User: What chemical problem does this site on a polyketide synthase pose for a nanobody? Here are the sequences.

Target: MTTDAPTIESWLMGRVVAYGKVDAGTFDAATPLADLGLDSVYALTLCGDIEDEFDLDVDPTIVWDHPTIGELAEGISERLAAA

Starting nanobody: QVQLVESGGGLVQAGGSLRLSCAASGLSSDLRFMAWFRRAPGKEREFVAAIRVSKGTTYYADSVKGRFTISRDHAKNTVSLQMNSLRPEDTAVYYCAAIFRTYDSSSDYELIYAYWGQGTRVTVSA

Backbone model:
């Protein structure tokens, strides 16, 4: 997988909108995930979506270790490079 | 209709063990994870453990690694949490959760991603 962090970031923003807690254009990559209605249960949902999209097993704790969409996109990019 | 029923909670002394069980019904092939969360008095609900349904991969919060084990009976969609070396800080209501795949082509944006049981209380005395 050669997907870079900006591309992953855009995809993540789309997933957040799809989860139905916020509308497109009301947040950005620097908005804390906690402010987007994503609690610990949504970390599992997102983890499953990441696995489906990128063929990458991630520990749900990635969401807590990377508390913004931008940071999470970088974390995913790093894990893809290491796979 | 998805229903989750926890059992196995109770009072136990520090250092002891308990095994929680969660029986699920009404599940579909879109099930991705079974998980345990807990809520201690005065705190937010926190992740404890999860198991990925398709691959069996398990995940744990750092506070419980090495002490708790999640397992799943694949034939019955039942998940268990073996809790060893219990500490007073493990005192909480423990919730079973079932997390499903959602599809973008569904226009039901109030779709529930996760279903929760009513919880089972675990009290660990000093």
């Amino acid at each position: 997988m050669t997907t870079d962090a900006p591309t992953i970031e855009s995809w993540l923003m789309g997933r957040v909108v799809a989860y139905g807690k916020v509308d497109a254009g009301t947040f950005d990559a620097a908005t804390p995930l906690a402010d987007l209605g994503l609690d610990s249960v949504y970390a599992l949902t997102l983890c499953g979506d990441i696995e489906d999209e990128f063929d990458l097993d991630v520990d749900p704790t990635i969401v807590w270790d990377h508390p913004t969409i931008g940071e999470l996109a970088e974390g995913i990019s790093e894990r893809l490079a290491a796979a | 209709q998805v229903q989750l029923v926890e059992s196995g909670g109770g009072l136990v002394q520090a250092g002891g063990s308990l095994r929680l069980s969660c029986a699920a019904s009404g599940l579909s092939s879109d099930l991705r994870f079974m998980a345990w969360f807990r809520r201690a008095p005065g705190k937010e609900r926190e992740f404890v453990a999860a198991i990925r349904v398709s691959k069996g991969t398990t995940y744990y919060a750092d506070s419980v690694k090495g002490r708790f084990t999640i397992s799943r009976d694949h034939a019955k969609n039942t998940v268990s949490l073996q809790m060893n070396s219990l500490r007073p800080e493990d005192t909480a209501v423990y919730y079973c959760a079932a997390i499903f795949r959602t599809y973008d082509s569904s226009s039901d944006y109030e779709l529930i991603y996760a279903y929760w049981g009513q919880g089972t209380r675990v009290t660990v005395s000093a």

Advisor: The largely helical site sets exposed hydrophobic side chains, target V41 and L44, beside an acidic stretch that includes D49, E51, D52 and D57. A binder has to cover the nonpolar surface while compensating any charges it takes out of water. Numbering runs sequentially along each chain, without an antibody scheme. All structures and outcomes here are computational predictions, presumably reasonable guesses but not measured results.

User: What does T57→S + Y59→K do in the binder's CDR2?

Advisor: This mutant ranks better than the start and becomes the current lead. Binder Y59 rests against target D59 and P60. Lysine keeps those contacts, reaches target L44, forms salt bridges with E51 and D57, and hydrogen-bonds to the V58 backbone. Binder S57 only grazes target E51. Charge pairing plausibly helps, though the pose also shifts and binder R32 loses its salt bridges.

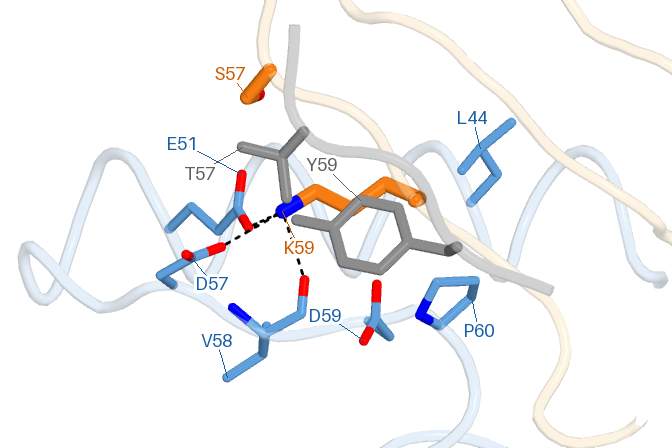
Y59→K + T57→S near target E51, D57 and V58, with old side chains gray, new ones orange and target residues blue. These views use one predicted model apiece and draw its polar contacts as dashes; the description keeps to bonds found in a majority of the models.

User: And S106→Y + Y109→L in CDR3?

Advisor: The pair is predicted to bind more tightly, so both join the current lead. Binder Y109 touches target G20, while leucine also reaches A18, perhaps fitting these small residues more snugly. Binder position 106 has no steady contact either way, but its contribution cannot be excluded.

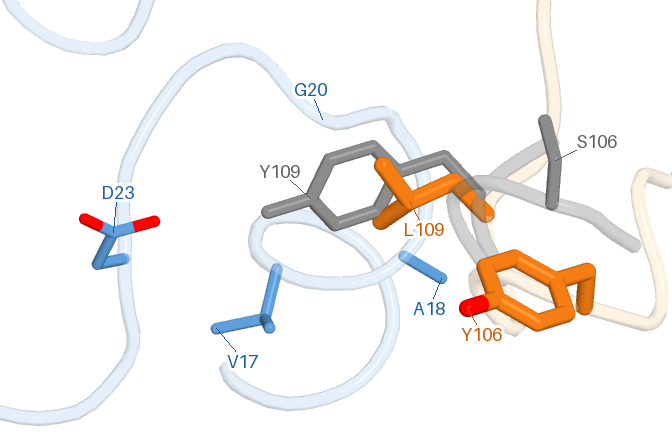
Y109→L + S106→Y with target A18 and G20.

User: What about F33→Y + K59→M?

Advisor: It ranks worse. Methionine lies against target L44 and C47 but lacks the charged tip that engages E51, D57 and the V58 backbone, a likely cost. In CDR1, Y33 keeps the contact with target L44 and adds T45.

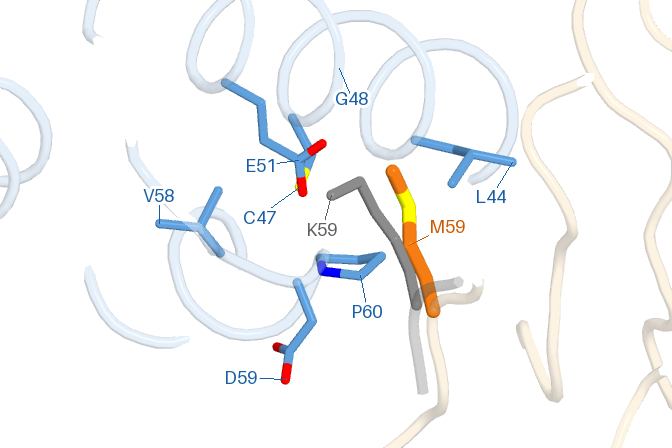
K59→M among target L44, C47 and E51.

User: How does F33→T + R101→N + E110→V + I112→W fare?

Advisor: By the model, it is far less likely to bind. No reliable pose emerges, so the new contacts are unknown. In the current lead, binder R101 and E110 pair with target D49 and R15 respectively, binder F33 covers target L44, and binder I112 fits against target Y19, Y42 and T45. Lost charges or altered packing could be responsible.

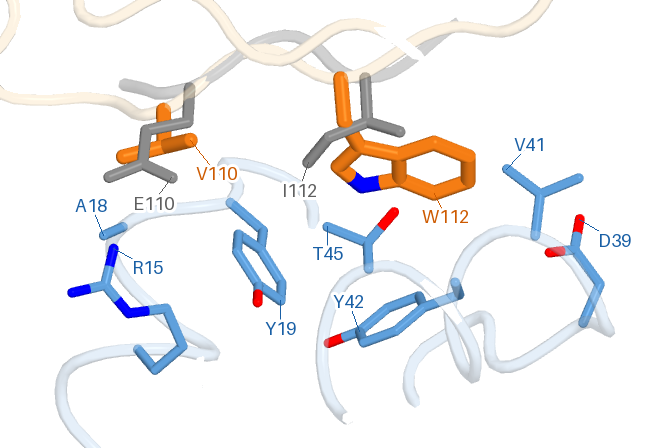
I112→W + E110→V with target R15, Y19 and Y42.

User: What comes of R52→N + S57→T + K59→Y + E110→D?

Advisor: This ranks far worse. Binder N52 loses arginine's salt bridges to target E51 and D52. Binder Y59 hydrogen-bonds to target E51 but forms no ion pairs. Binder D110 still pairs with target R15, so stripping positive charge from CDR2 seems the likelier cause.

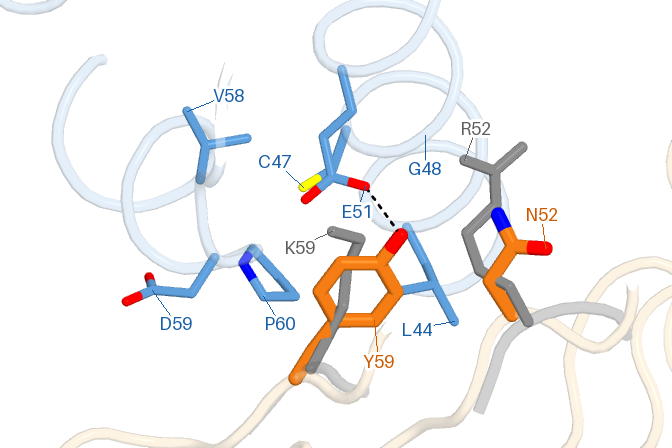
K59→Y + R52→N near target E51, D59 and P60.

User: And R101→T + E110→D?

Advisor: Predicted binding is weaker. The short, neutral T101 gives up the salt bridge to target D49 and only brushes T45. Binder D110 retains its bonds to target R15 and the A18 backbone, but no longer packs against A18. Binder R32 picks up target D49 and D52, apparently without making up the loss.

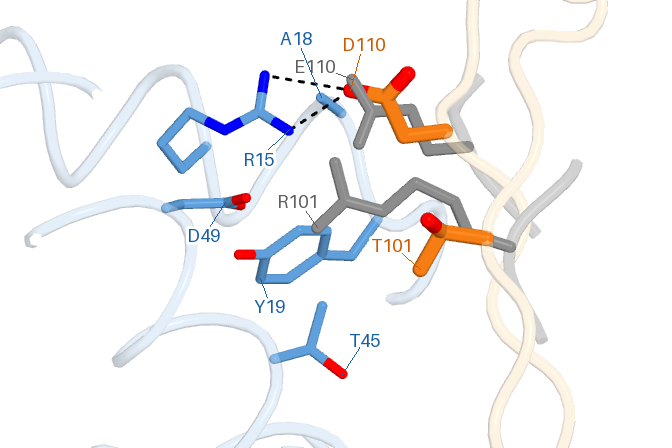
E110→D + R101→T near target R15, A18 and D49.

User: What happens with F33→Y + L109→V + E110→T + I112→Y?

Advisor: It is predicted to bind far worse. Binder T110 loses the salt bridge to target R15 and the backbone bond to A18, while binder V109 no longer reaches target G20. Binder Y112 trades target Y42 for a hydrogen bond to D49. Together these suggest a loosened CDR3.

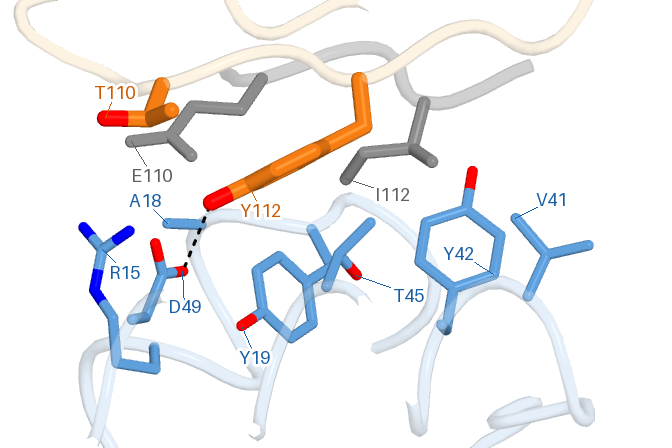
I112→Y + E110→T beside target R15, Y42 and D49.

User: How about F33→R + I112→D?

Advisor: The mutant ranks far worse and has no dependable pose. Both mutations put charges where hydrophobic side chains cover the target, at L44 and around Y19 and Y42. Burying charge there is probably costly.

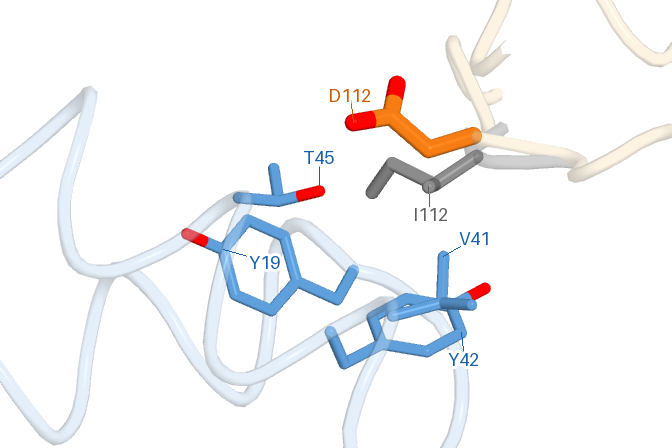
I112→D laid onto the earlier design's pose, with target Y19, Y42 and T45.

User: What does S57→H + E110→F give?

Advisor: A design less likely to bind, by the model. Binder F110 keeps the backbone bond to target A18 and lies against R15, A18 and Y19, but this packing may not repay the lost salt bridge. Binder H57 merely skims target E51 and D57.

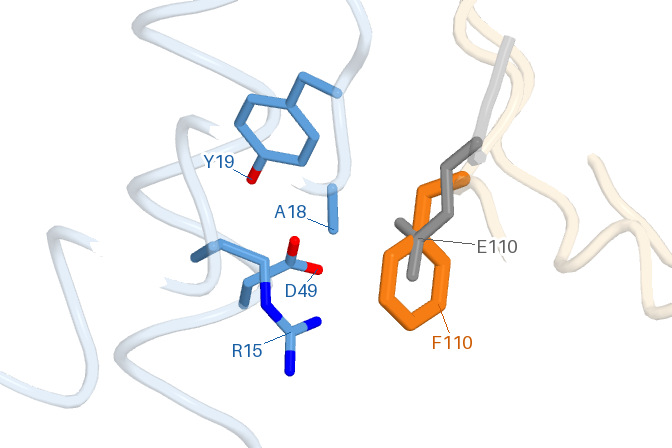
E110→F beside target R15, A18 and Y19.

User: And L109→P + A114→T?

Advisor: It ranks worse. Binder P109 has only faint contact with target A18 and G20, where leucine sits closely, and binder T114 loosens alanine's contact with target V41. Proline may also constrain CDR3 unfavorably.

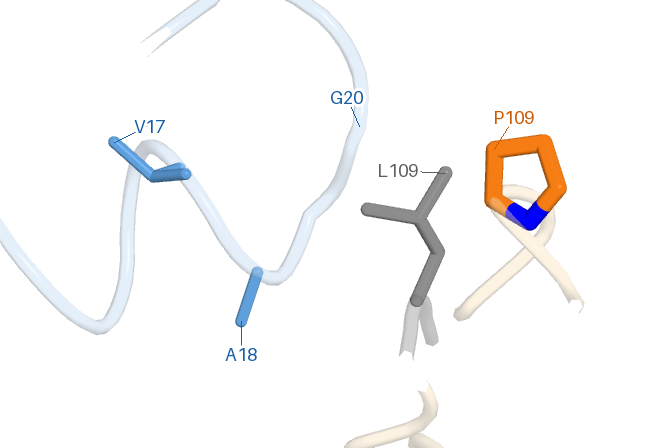
L109→P near target V17, A18 and G20.

User: What about R101→V + E110→D?

Advisor: This is predicted to bind more weakly. Like threonine, valine cannot pair with target D49 and hardly reaches T45, while binder D110 holds on to target R15. That hints at a need for positive charge at 101, though both mutants also carry D110.

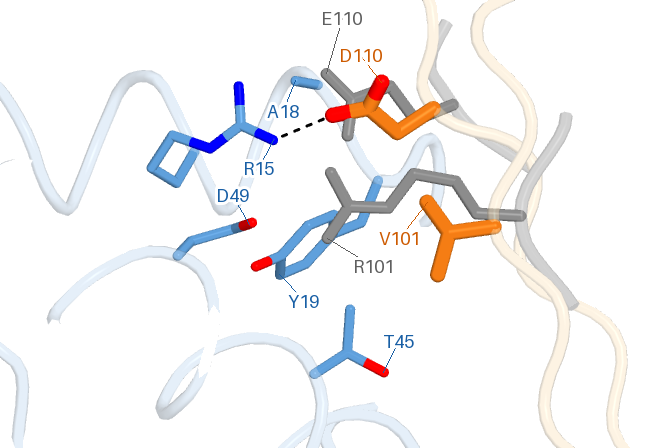
E110→D + R101→V with target R15, T45 and D49.

User: How does R52→T + K59→A do?

Advisor: It is far less likely to bind, by the model, which cannot place it with confidence. Short, neutral residues replace the long CDR2 cations that reach target E51, D52 and D57, presumably removing an anchor.

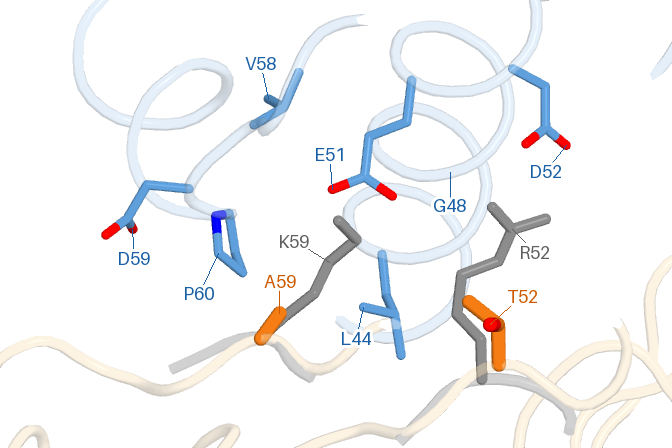
K59→A + R52→T with target E51, D52 and V58.

User: And R32→Y + R101→K + E110→D + L111→I?

Advisor: This mutant is predicted to bind better and becomes the current lead. In the previous lead, binder R32 has no steady contact, whereas tyrosine lies against target T45 and G48 and hydrogen-bonds to D49. Binder K101 and D110 preserve the salt bridges to target D49 and R15, and position 111 stays out of steady contact. The tyrosine is a plausible source of the gain, but it is not tested alone.

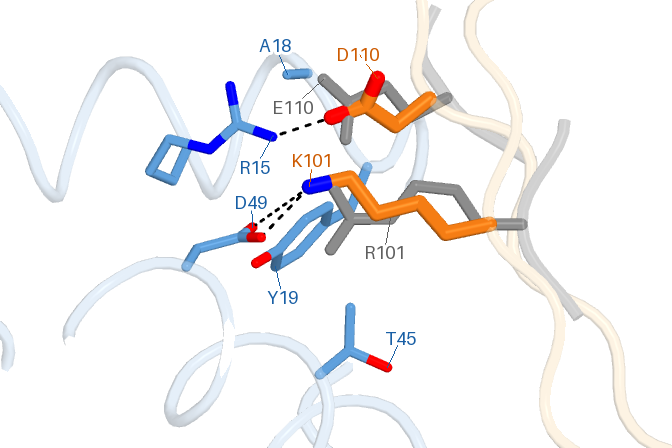
E110→D + R101→K near target R15, A18 and D49.

User: What does K59→Y + I112→H do to that lead?

Advisor: It ranks far worse. Binder Y59 exchanges salt bridges with target E51 and D57 for a hydrogen bond to E51, and binder Y60 loses its backbone bond to target D59. Binder H112 keeps isoleucine's neighbors, though its polar ring may suit them less.

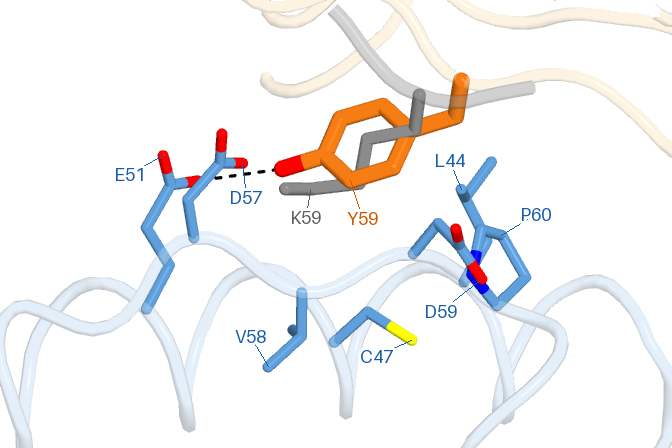
K59→Y among target E51, D57 and D59.

User: How about F33→H + T58→N + L109→F + I112→M?

Advisor: Predicted binding is far weaker. Binder H33 loses target G48, binder F109 loses target G20, and binder M112 leaves target Y19 and T45 for V41 while keeping Y42. Binder N58 makes no steady contact. The fit seems to erode in several places at once.

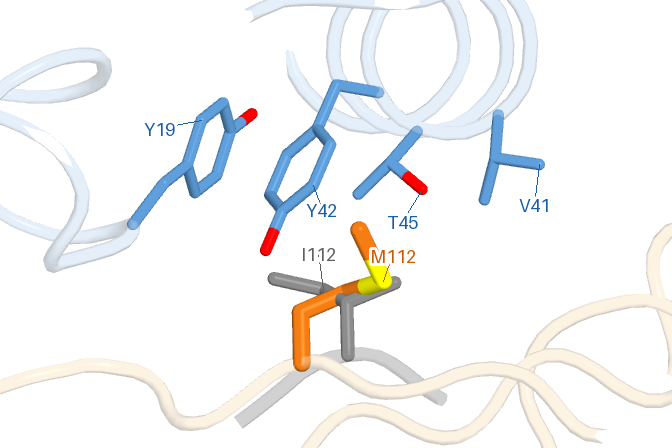
I112→M with target Y19, V41, Y42 and T45.

User: And S57→T + K59→Q + I99→L + D110→G?

Advisor: That ranks far worse, with no trustworthy pose. It removes the charges facing target E51, D57 and R15, which may weaken both CDR2 and CDR3. It also alters binder S57, which by now hydrogen-bonds to target E51, and binder I99, which covers target V41.

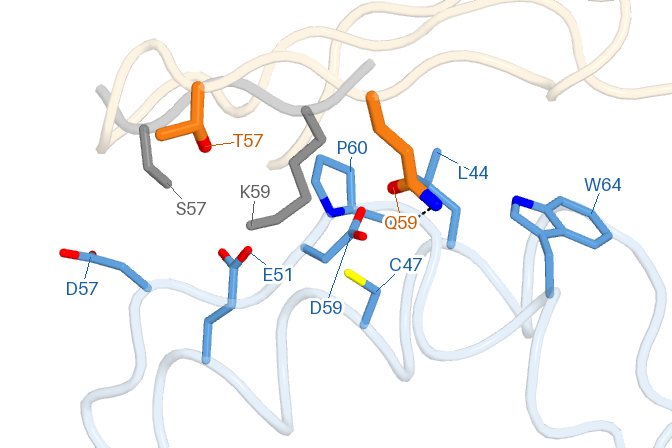
K59→Q + S57→T with target E51, D57 and P60.

User: What follows from Y32→R + S57→T + K59→Y + K101→I?

Advisor: The model makes it far less likely to bind. Binder R32 lacks tyrosine's contacts, and T57 loses the hydrogen bond to target E51. Binder Y59 and I101 still pack against the target but give up salt bridges to its E51, D57 and D49, probably leaving those acids poorly compensated.

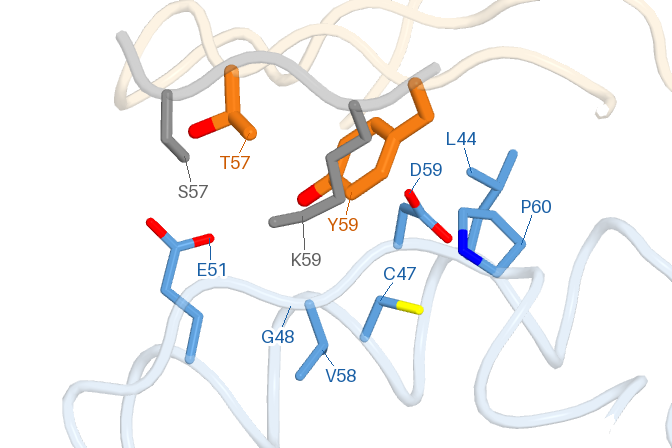
K59→Y + S57→T near target L44, E51 and P60.

User: And Y32→R + M34→L + K59→Y + K101→T?

Advisor: It is predicted to bind far more weakly. Here binder R32 does pair with target D49 and D52, yet that apparently cannot offset losing Y32 and both lysines' salt bridges. Binder position 34 has no steady target contact with either side chain.

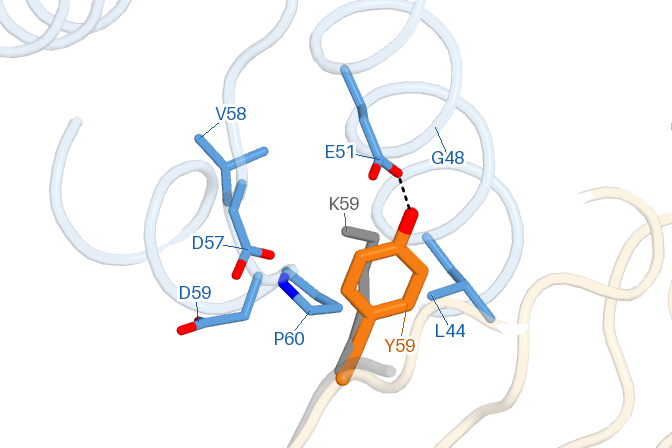
K59→Y beside target E51, V58 and P60.

User: What about I99→Y + L109→D?

Advisor: It ranks far worse, despite new contacts. Binder Y99 adds target L44 and a hydrogen bond to the V41 backbone, while binder D109 leaves target A18 and G20 to pair with R15. Elsewhere, binder Y32 loses target T45 and a hydrogen bond to D49. The contacts do not clearly explain so large a drop.

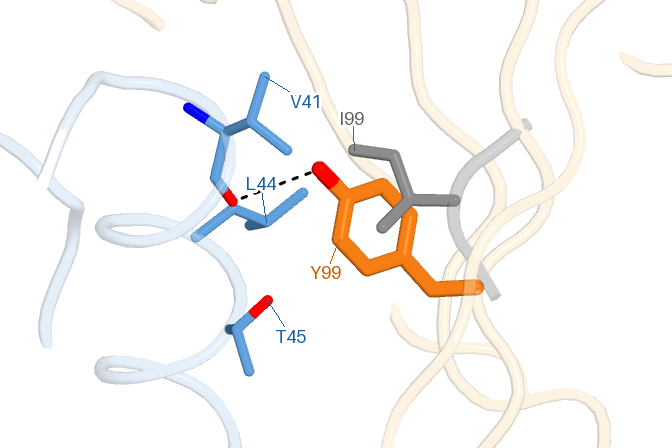
I99→Y near target V41, L44 and T45.

User: Which design is best overall?

Advisor: The one carrying R32→Y + T57→S + Y59→K + R101→K + S106→Y + Y109→L + E110→D + L111→I. It ranks far better than the start, with a confidently predicted interface.

Final nanobody: QVQLVESGGGLVQAGGSLRLSCAASGLSSDLYFMAWFRRAPGKEREFVAAIRVSKGSTKYADSVKGRFTISRDHAKNTVSLQMNSLRPEDTAVYYCAAIFKTYDSYSDLDIIYAYWGQGTRVTVSA

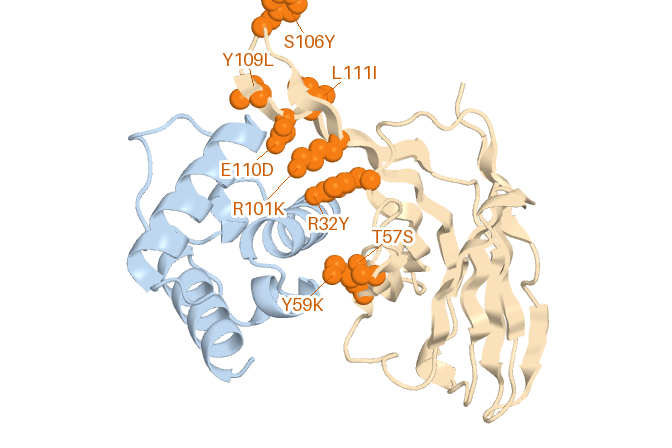
The whole final complex, with the target pale blue, the binder pale orange and side chains that differ from the start as orange spheres.

User: So what does this target want from a binder?

Advisor: The predictions favor long cations facing its acids: binder R52 and K59 toward target E51, D52 and D57, and lysine or arginine at binder 101 toward target D49. They also favor an acid at binder 110 for target R15, and tyrosine at binder 32 against target T45, G48 and D49.

The nonpolar surface appears to want hydrophobic partners of suitable shape: binder F33 and F47 on target L44, binder I99 and W116 on target V41, binder L109 on target A18 and G20, and binder I112 on target Y19 and Y42.

Because the mutations come in groups, each preference is an inference. Taken together, the predictions argue against neutralizing binder 52, 59, 101 or 110, putting charge at 33, 109 or 112, or replacing the compact I112 with a ring or a longer chain.